# Side-chain substitutions in a nanobody against Rpo5

The target was Rpo5, a subunit of DNA-directed RNA polymerase. The site comprised a short β-strand, the helix and loop leading into it, and the hydrophobic face of a neighbouring helix. None of these nanobodies was made or assayed, and both the structures and the effects on binding were computed.

Target sequence: MTQELLQNKLVPWHEIVLAPEKDQILKKYGLSQDRLPQLLRDDPIVQALEANRGDLIRIIRNSPTAGMSTYYRIVE

Starting nanobody: QLQLVESGGGLVQAGGSMRLSCAASGTFTFDDWGWHRQAPGKQRELVAKISDGGTDYDDSVKGRFTISRDNTKNTVYLQMNSLKVEDTAVYYCAAEKPGPIRLRYWGQGTQVTVSS

Predicted starting complex, target first:
């Protein structure tokens, strides 16, 4: 495995979560959309994904020591 | 907004064949495409991927599954031959948008059920 591949694994993935998975995630964590950390419409991630207001963004970070971590944001 | 829509799933007998399709809305600009699957009680796993550098497959499907793409239709395919009961899963299309930020898009999934 090249150094470039290892470095790419450390960069977080950003993805839009589609319904019905979005609803399942909110239910699982006991969350409403207005209680999640937000991304503003002009945020570079929102612009790059071409995400819309209300979209749930999943961020996945793979750490060699801590393993996989998943974070959620809602587009405002 | 970009959407990936899978089709072609269903019920098939063991030893049979099935082709999945995934169409992207809008302009086709993705460098990397993949098929993933999730069986009941298991984690979602990569099955096959295709890029300008070629194709790659999970060992469990090598020689039986073929990933391909048709740029004129903005579509990626998964040809599945010699299907086994253990291939039963929801199959998801994924695509990565080029750029400095790692962006991945998913389809909603299509069920494939292989009966003995």
């Amino acid at each position: 495995m090249t150094q470039e591949l290892l470095q790419n694994k450390l960069v977080p993935w950003h993805e839009i979560v589609l319904a019905p998975e979005k609803d399942q995630i909110l239910k699982k964590y006991g969350l409403s959309q207005d209680r999640l950390p937000q991304l503003l419409r002009d945020d570079p991630i929102v612009q790059a994904l071409e995400a819309n207001r209300g979209d749930l963004i999943r961020i996945i970070r793979n750490s060699p020591t801590a393993g996989m971590s998943t974070y959620y944001r809602i587009v405002e | 907004q970009l959407q990936l829509v899978e089709s072609g799933g269903g019920l098939v007998q063991a030893g049979g064949s099935m082709r999945l399709s995934c169409a992207a809305s809008g302009t086709f600009t993705f460098d990397d495409w993949g098929w993933h699957r999730q069986a009941p009680g298991k984690q979602r796993e990569l099955v096959a991927k295709i890029s300008d550098g070629g194709t790659d497959y999970d060992d469990s499907v090598k020689g039986r599954f073929t990933i391909s793409r048709d740029n004129t239709k903005n579509t990626v395919y998964l040809q599945m031959n010699s299907l086994k009961v253990e291939d039963t899963a929801v199959y998801y299309c994924a695509a990565e948008k080029p750029g400095p930020i790692r962006l991945r898009y998913w389809g909603q999934g299509t069920q494939v059920t292989v009966s003995s």

Numbering is sequential along each chain and follows no antibody scheme. In the starting model, the nanobody's third binding loop, CDR3, ran alongside the strand, with its Arg102 and Arg104 hydrogen-bonded backbone to backbone with target His14. Each round was compared with the baseline, the best design up to that point.

## Round 1: Gly99Arg

Gly99Arg, in CDR3, left computed binding about the same and was not kept. Neither glycine nor arginine held a persistent contact with the target, so the added charge apparently found no partner.

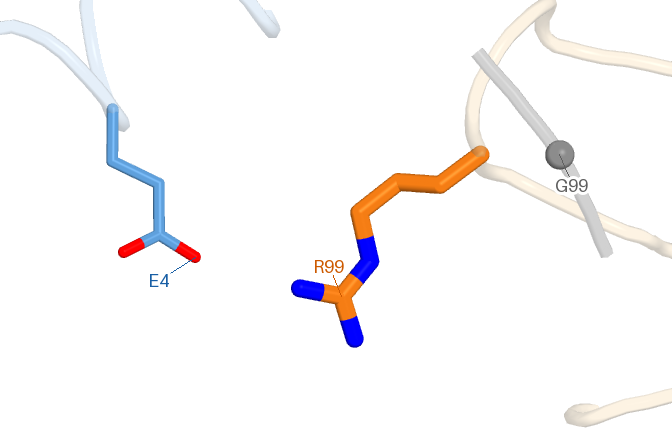
Gly99Arg near target Glu4, with the old side chain in gray, the new one in orange and target residues in blue. Each close-up shows one of several predicted models, with close polar atoms joined by dashes; a bond that most other predictions lack is treated as absent in the text.

## Round 2: Arg102Pro

Arg102Pro was predicted to make little difference, and the baseline stood. Arginine's side chain had hydrogen-bonded to the backbone of target Asn8 and Val11. Proline lost those bonds but still lay against target Val11 and Trp13 and kept the backbone pairing with His14, suggesting that the guanidinium group was dispensable.

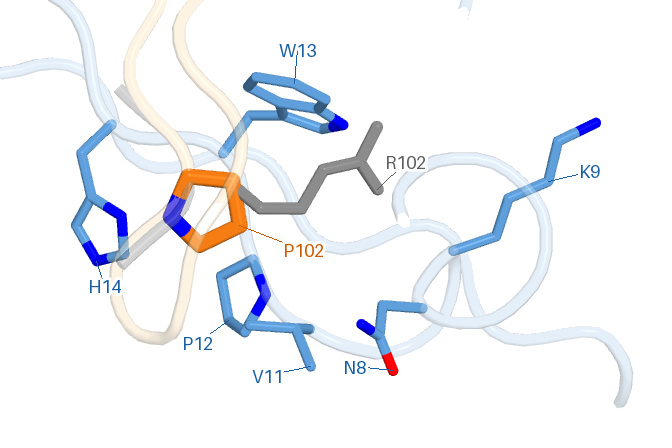
Arg102Pro beside target Asn8, Val11, Trp13 and His14.

## Round 3: Tyr105Leu

With Tyr105Leu, at the end of CDR3, predicted binding held roughly level, and tyrosine stayed. The tyrosine had rested on target Leu49 and hydrogen-bonded to its backbone, whereas leucine only grazed that residue. New contacts may have compensated: nanobody Leu2 met target Leu49 and Glu50, and nanobody Ile101 met target Pro44.

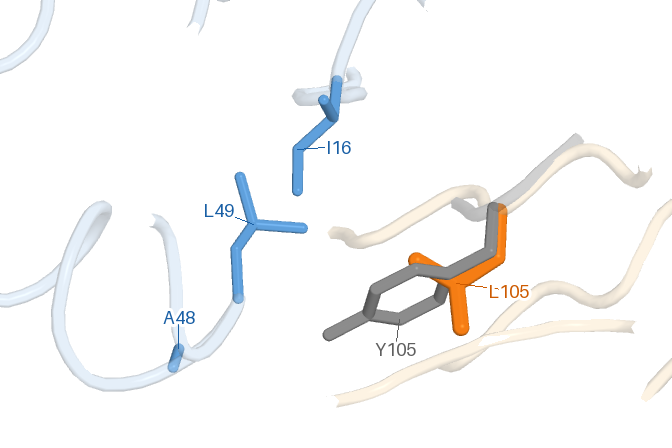
Tyr105Leu with target Ile16, Ala48 and Leu49.

## Round 4: Tyr105Val

Tyr105Val was expected neither to help nor to hurt, and was set aside. The short valine had no lasting contact with the target, although nanobody Leu2 reached target Glu50 and nanobody Ile101 again reached Pro44. Tyrosine's hold on target Leu49 therefore seemed replaceable.

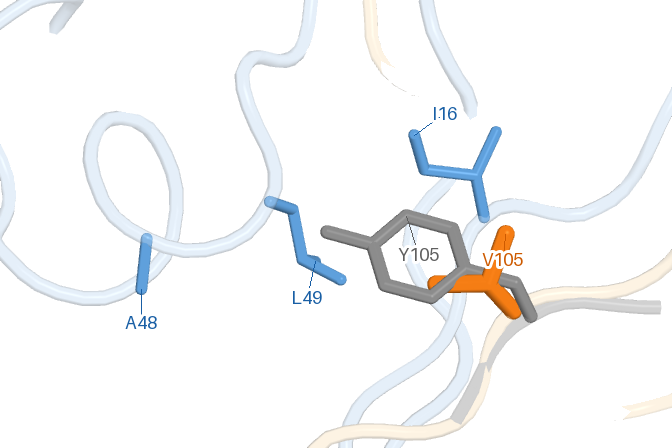
Tyr105Val with target Ile16, Ala48 and Leu49.

## Round 5: Arg102Trp/Arg104Ile

The Arg102Trp/Arg104Ile variant was predicted to bind far more weakly and was dropped. It could not be placed reliably on the target. Nanobody Arg104 had lain against target Trp13 and formed a salt bridge with Glu15, which isoleucine cannot do, and tryptophan may have been too bulky at 102. The paired change left it unclear which substitution was responsible.

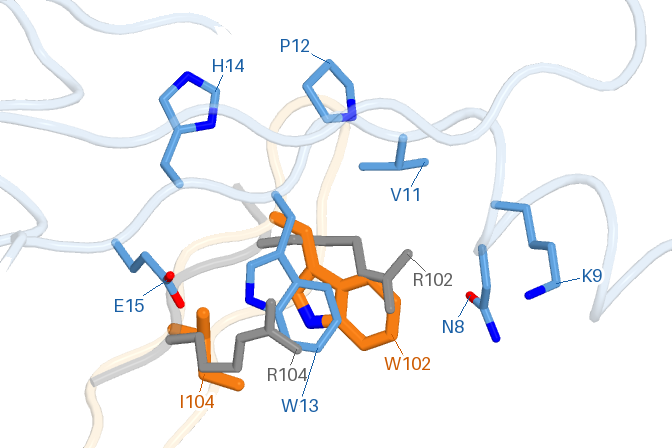
Arg102Trp/Arg104Ile with target Asn8, Val11, Trp13, His14 and Glu15.

## Round 6: Tyr105Met

Computed binding went down with Tyr105Met, so the baseline was unchanged. The modelled complex was too uncertain to show new contacts. Loss of tyrosine's hydrogen bond to target Leu49 was not a sufficient explanation, since leucine and valine had also given it up.

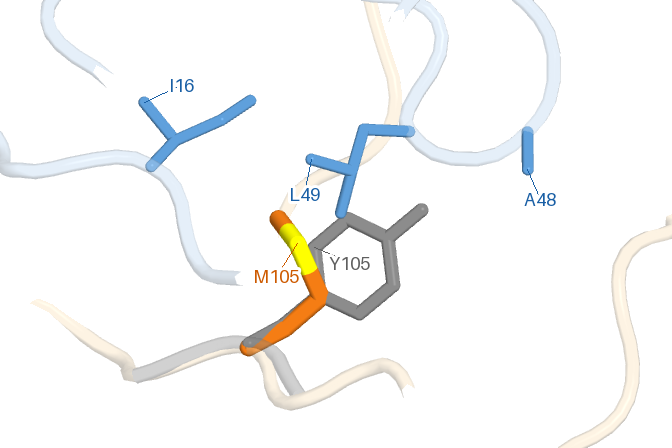
Tyr105Met near target Ile16, Ala48 and Leu49.

## Round 7: Leu103Asn

Leu103Asn, in CDR3, was predicted to weaken binding greatly and was rejected. Leucine had nestled against Ala48 and Leu49 on the target helix; the variant had no well-defined binding position. Asparagine is similar in size but polar, and this greasy surface probably offered its amide little in exchange for lost water.

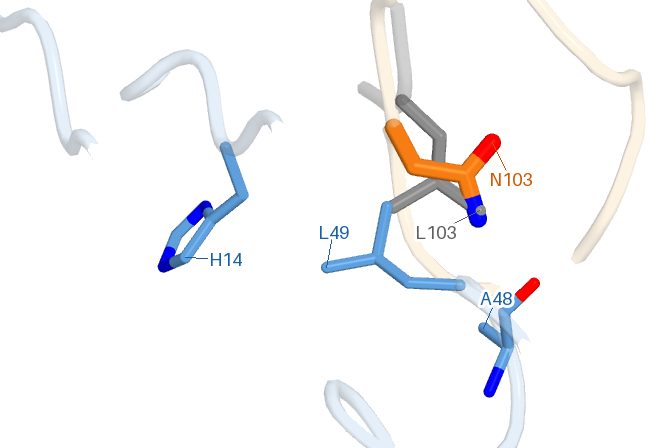
Leu103Asn with target His14, Ala48 and Leu49.

## Round 8: Arg102Ala

Arg102Ala was predicted to strengthen binding, and this variant became the baseline. Alanine gave up arginine's contacts with target Asn8 and Val11 but still touched Trp13 and preserved the backbone bonds to His14. Elsewhere, nanobody Ile101 gained target Pro44, while nanobody Lys97 lost its hydrogen bond to target Ala48 and nanobody Arg104 its contact with Trp13.

The contacts alone did not explain the gain. One possibility is that a methyl group supported the strand pairing without the cost of ordering a long side chain.

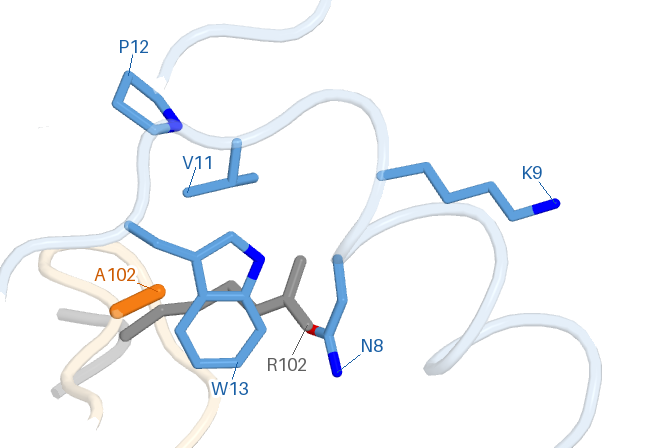
Arg102Ala beside target Asn8, Val11 and Trp13.

## Round 9: Ile101Tyr

Ile101Tyr, in CDR3, produced no clear change in computed binding and was not adopted. Isoleucine had touched target His14, Pro44 and Ile45; tyrosine lay on Ile45 and Ala48, and the nanobody shifted. The contacts lost by nanobody Lys97 and Arg104 returned, but its Ala102 lost a hydrogen bond to target His14, in what looked like an even trade.

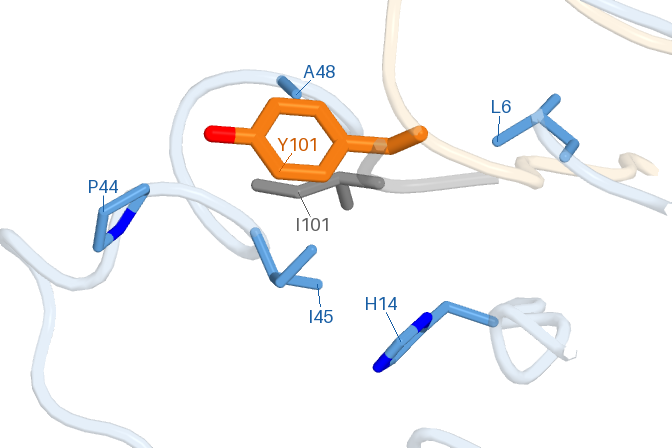
Ile101Tyr with target His14, Pro44, Ile45 and Ala48.

## Round 10: Arg104His

Arg104His sent computed binding sharply down, and arginine was retained. No dependable complex emerged. Arginine had combined backbone pairing to target His14 with a salt bridge to Glu15. Histidine, shorter and mostly neutral, probably could not maintain that bridge, a reading that also fitted the isoleucine in round 5.

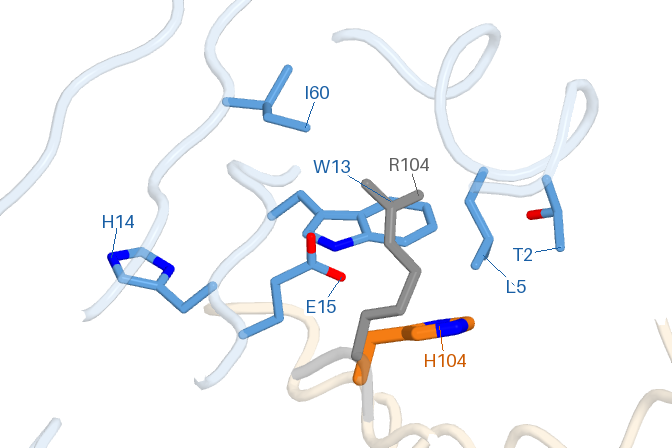
Arg104His beside target Trp13, His14 and Glu15.

## Round 11: Ser51Met/Lys97Ile

Together, Ser51Met/Lys97Ile were expected to hurt binding severely, and neither was kept. Ser51, in CDR2, had made no stable target contact, and Lys97, in CDR3, had only brushed target Trp13. Those contacts did not account for the loss, and the variant's placement was too uncertain to interpret. Either substitution might have disturbed the nanobody's own loops.

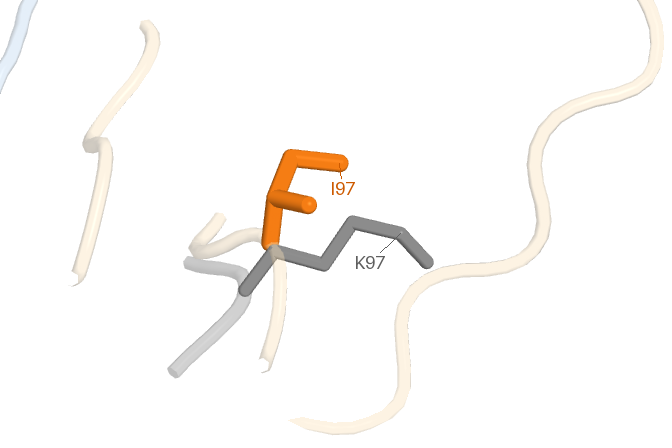
Lys97Ile, with the variant superimposed on the baseline pose and no target residue near enough to draw.

## Round 12: Leu103Phe

The Leu103Phe variant was predicted to bind much more weakly and was discarded. Leucine's fit against target Ala48 and Leu49 gave way to a poorly defined complex. Phenylalanine is also hydrophobic, so size and shape seemed to matter too: a rigid ring may not fit between the target's helix and strand.

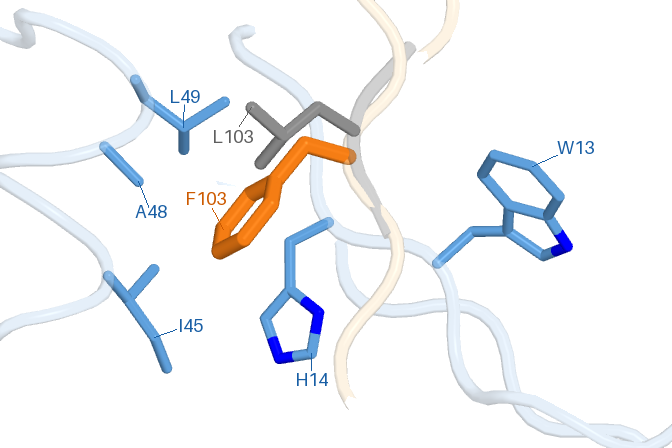
Leu103Phe among target Trp13, His14, Ile45, Ala48 and Leu49.

## Round 13: Ala102Thr

Computed binding fell steeply with Ala102Thr, and alanine remained in the baseline. Alanine had touched target Trp13 and paired with His14, whereas threonine gave no trustworthy arrangement. Size alone was an unlikely cause, because arginine and proline had both been accommodated. A β-branched side chain, with its hydroxyl close to the backbone, may have disrupted the pairing.

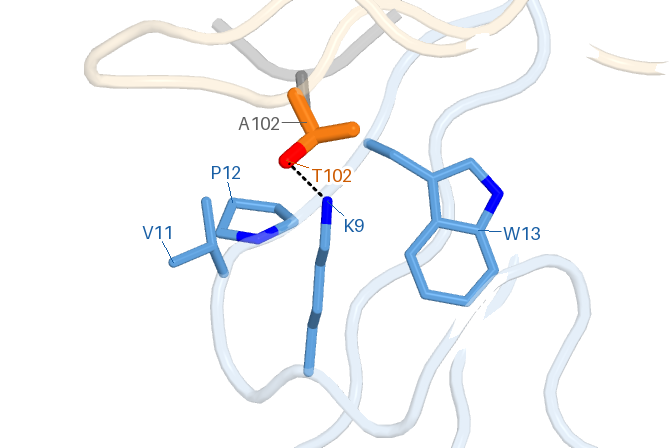
Ala102Thr beside target Lys9, Val11, Pro12 and Trp13.

## Round 14: Leu103Gln

Leu103Gln was predicted to weaken binding by a wide margin and went no further. The variant could not be docked with any certainty. Like asparagine, glutamine offered a polar amide where leucine had covered target Ala48 and Leu49, and the extra length apparently did nothing to remedy the mismatch.

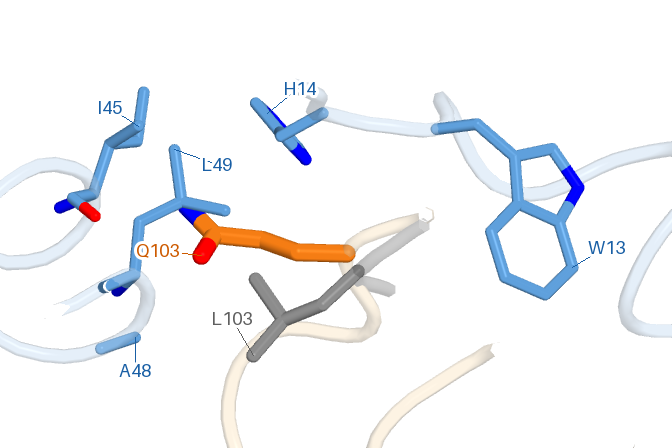
Leu103Gln superimposed on the baseline pose, with target Trp13, His14, Ile45, Ala48 and Leu49.

## Round 15: Pro98Tyr

With Pro98Tyr, in CDR3, computed binding went up, and the substitution was carried forward. Proline had only skimmed target Trp13. Tyrosine lay against Trp13, Glu4 and Gln7, and the backbone of nanobody Gly99 gained a hydrogen bond to target Gln7. The broader aromatic contact plausibly outweighed the loss of a contact between nanobody Phe28 and target Glu50.

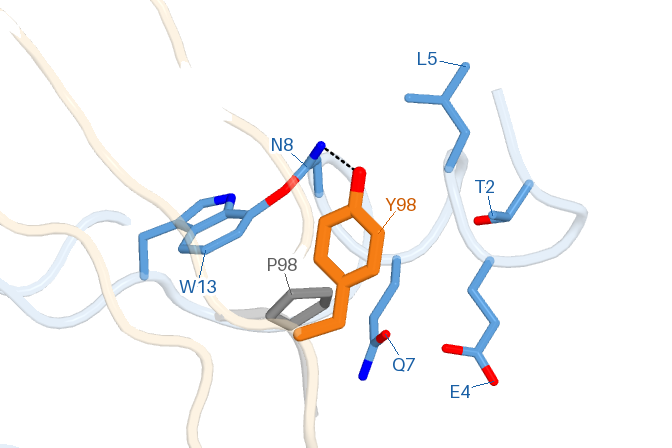
Pro98Tyr with target Glu4, Gln7 and Trp13.

## Round 16: Gly53Arg

Gly53Arg, in CDR2, was predicted to leave binding essentially as it was, so glycine stayed. Glycine had made glancing contact with target Met1, and arginine leaned on Thr2. Chain ends are often mobile, which may be why this contact added little.

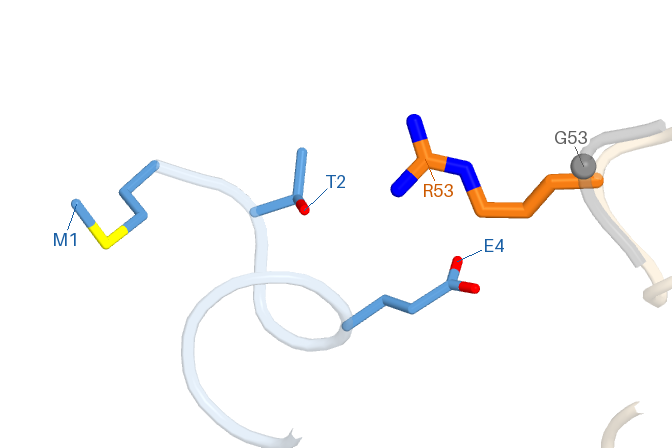
Gly53Arg near target Met1, Thr2 and Glu4.

## Round 17: Ile101Tyr/Ala102Lys

The Ile101Tyr/Ala102Lys variant was predicted to bind more tightly and became the baseline. Tyrosine kept isoleucine's contacts with target Pro44, Ile45 and Ala48 but left His14. Lysine retained the Trp13 contact and the backbone pairing with His14, while extending across target Val11 to hydrogen-bond with the backbone of Asn8. A further hydrogen bond to His14 was lost, as was that from nanobody Gly99 to target Gln7.

Lysine suits such a spot, with a slender hydrocarbon stem for nonpolar surface and an amino tip for a backbone carbonyl. Although Ile101Tyr alone had been neutral, that was before Pro98Tyr, and lysine was never tried alone, so the credit belonged to the pair.

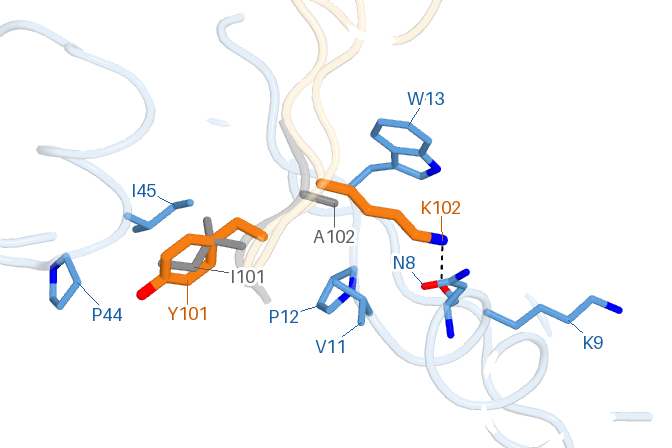
Ile101Tyr/Ala102Lys with target Asn8, Val11, Trp13, Pro44 and Ile45.

## The best design and what Rpo5 wants

The best design carried Pro98Tyr/Ile101Tyr/Ala102Lys. It was predicted to bind far more tightly than the start, with moderate confidence in the modelled interface.

Final nanobody: QLQLVESGGGLVQAGGSMRLSCAASGTFTFDDWGWHRQAPGKQRELVAKISDGGTDYDDSVKGRFTISRDNTKNTVYLQMNSLKVEDTAVYYCAAEKYGPYKLRYWGQGTQVTVSS

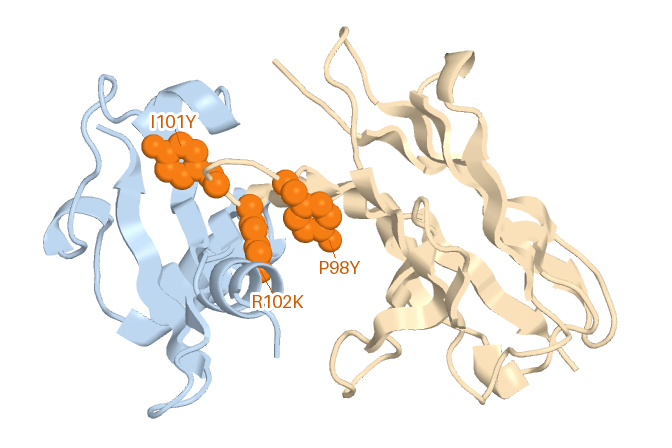
The whole final complex, with the target in pale blue, the nanobody in pale orange and side chains that differ from the start as orange spheres.

The predictions favored a CDR3 whose backbone paired with target His14 through positions 102 and 104. The least forgiving side chains were nanobody Leu103, a medium-sized aliphatic group on target Ala48 and Leu49, and nanobody Arg104, a long cation reaching target Glu15. Amides or phenylalanine at 103, and histidine at 104, were strongly disfavored.

Around that core, the models favored tyrosine at 98 against target Trp13. At 102 they preferred alanine, or lysine together with a Tyr101 lying on the target helix, and argued strongly against threonine. Position 105 accepted tyrosine, leucine or valine but not methionine, and Ser51Met/Lys97Ile was a combination to avoid. Adding arginine at the periphery, at 53 or 99, brought no predicted benefit.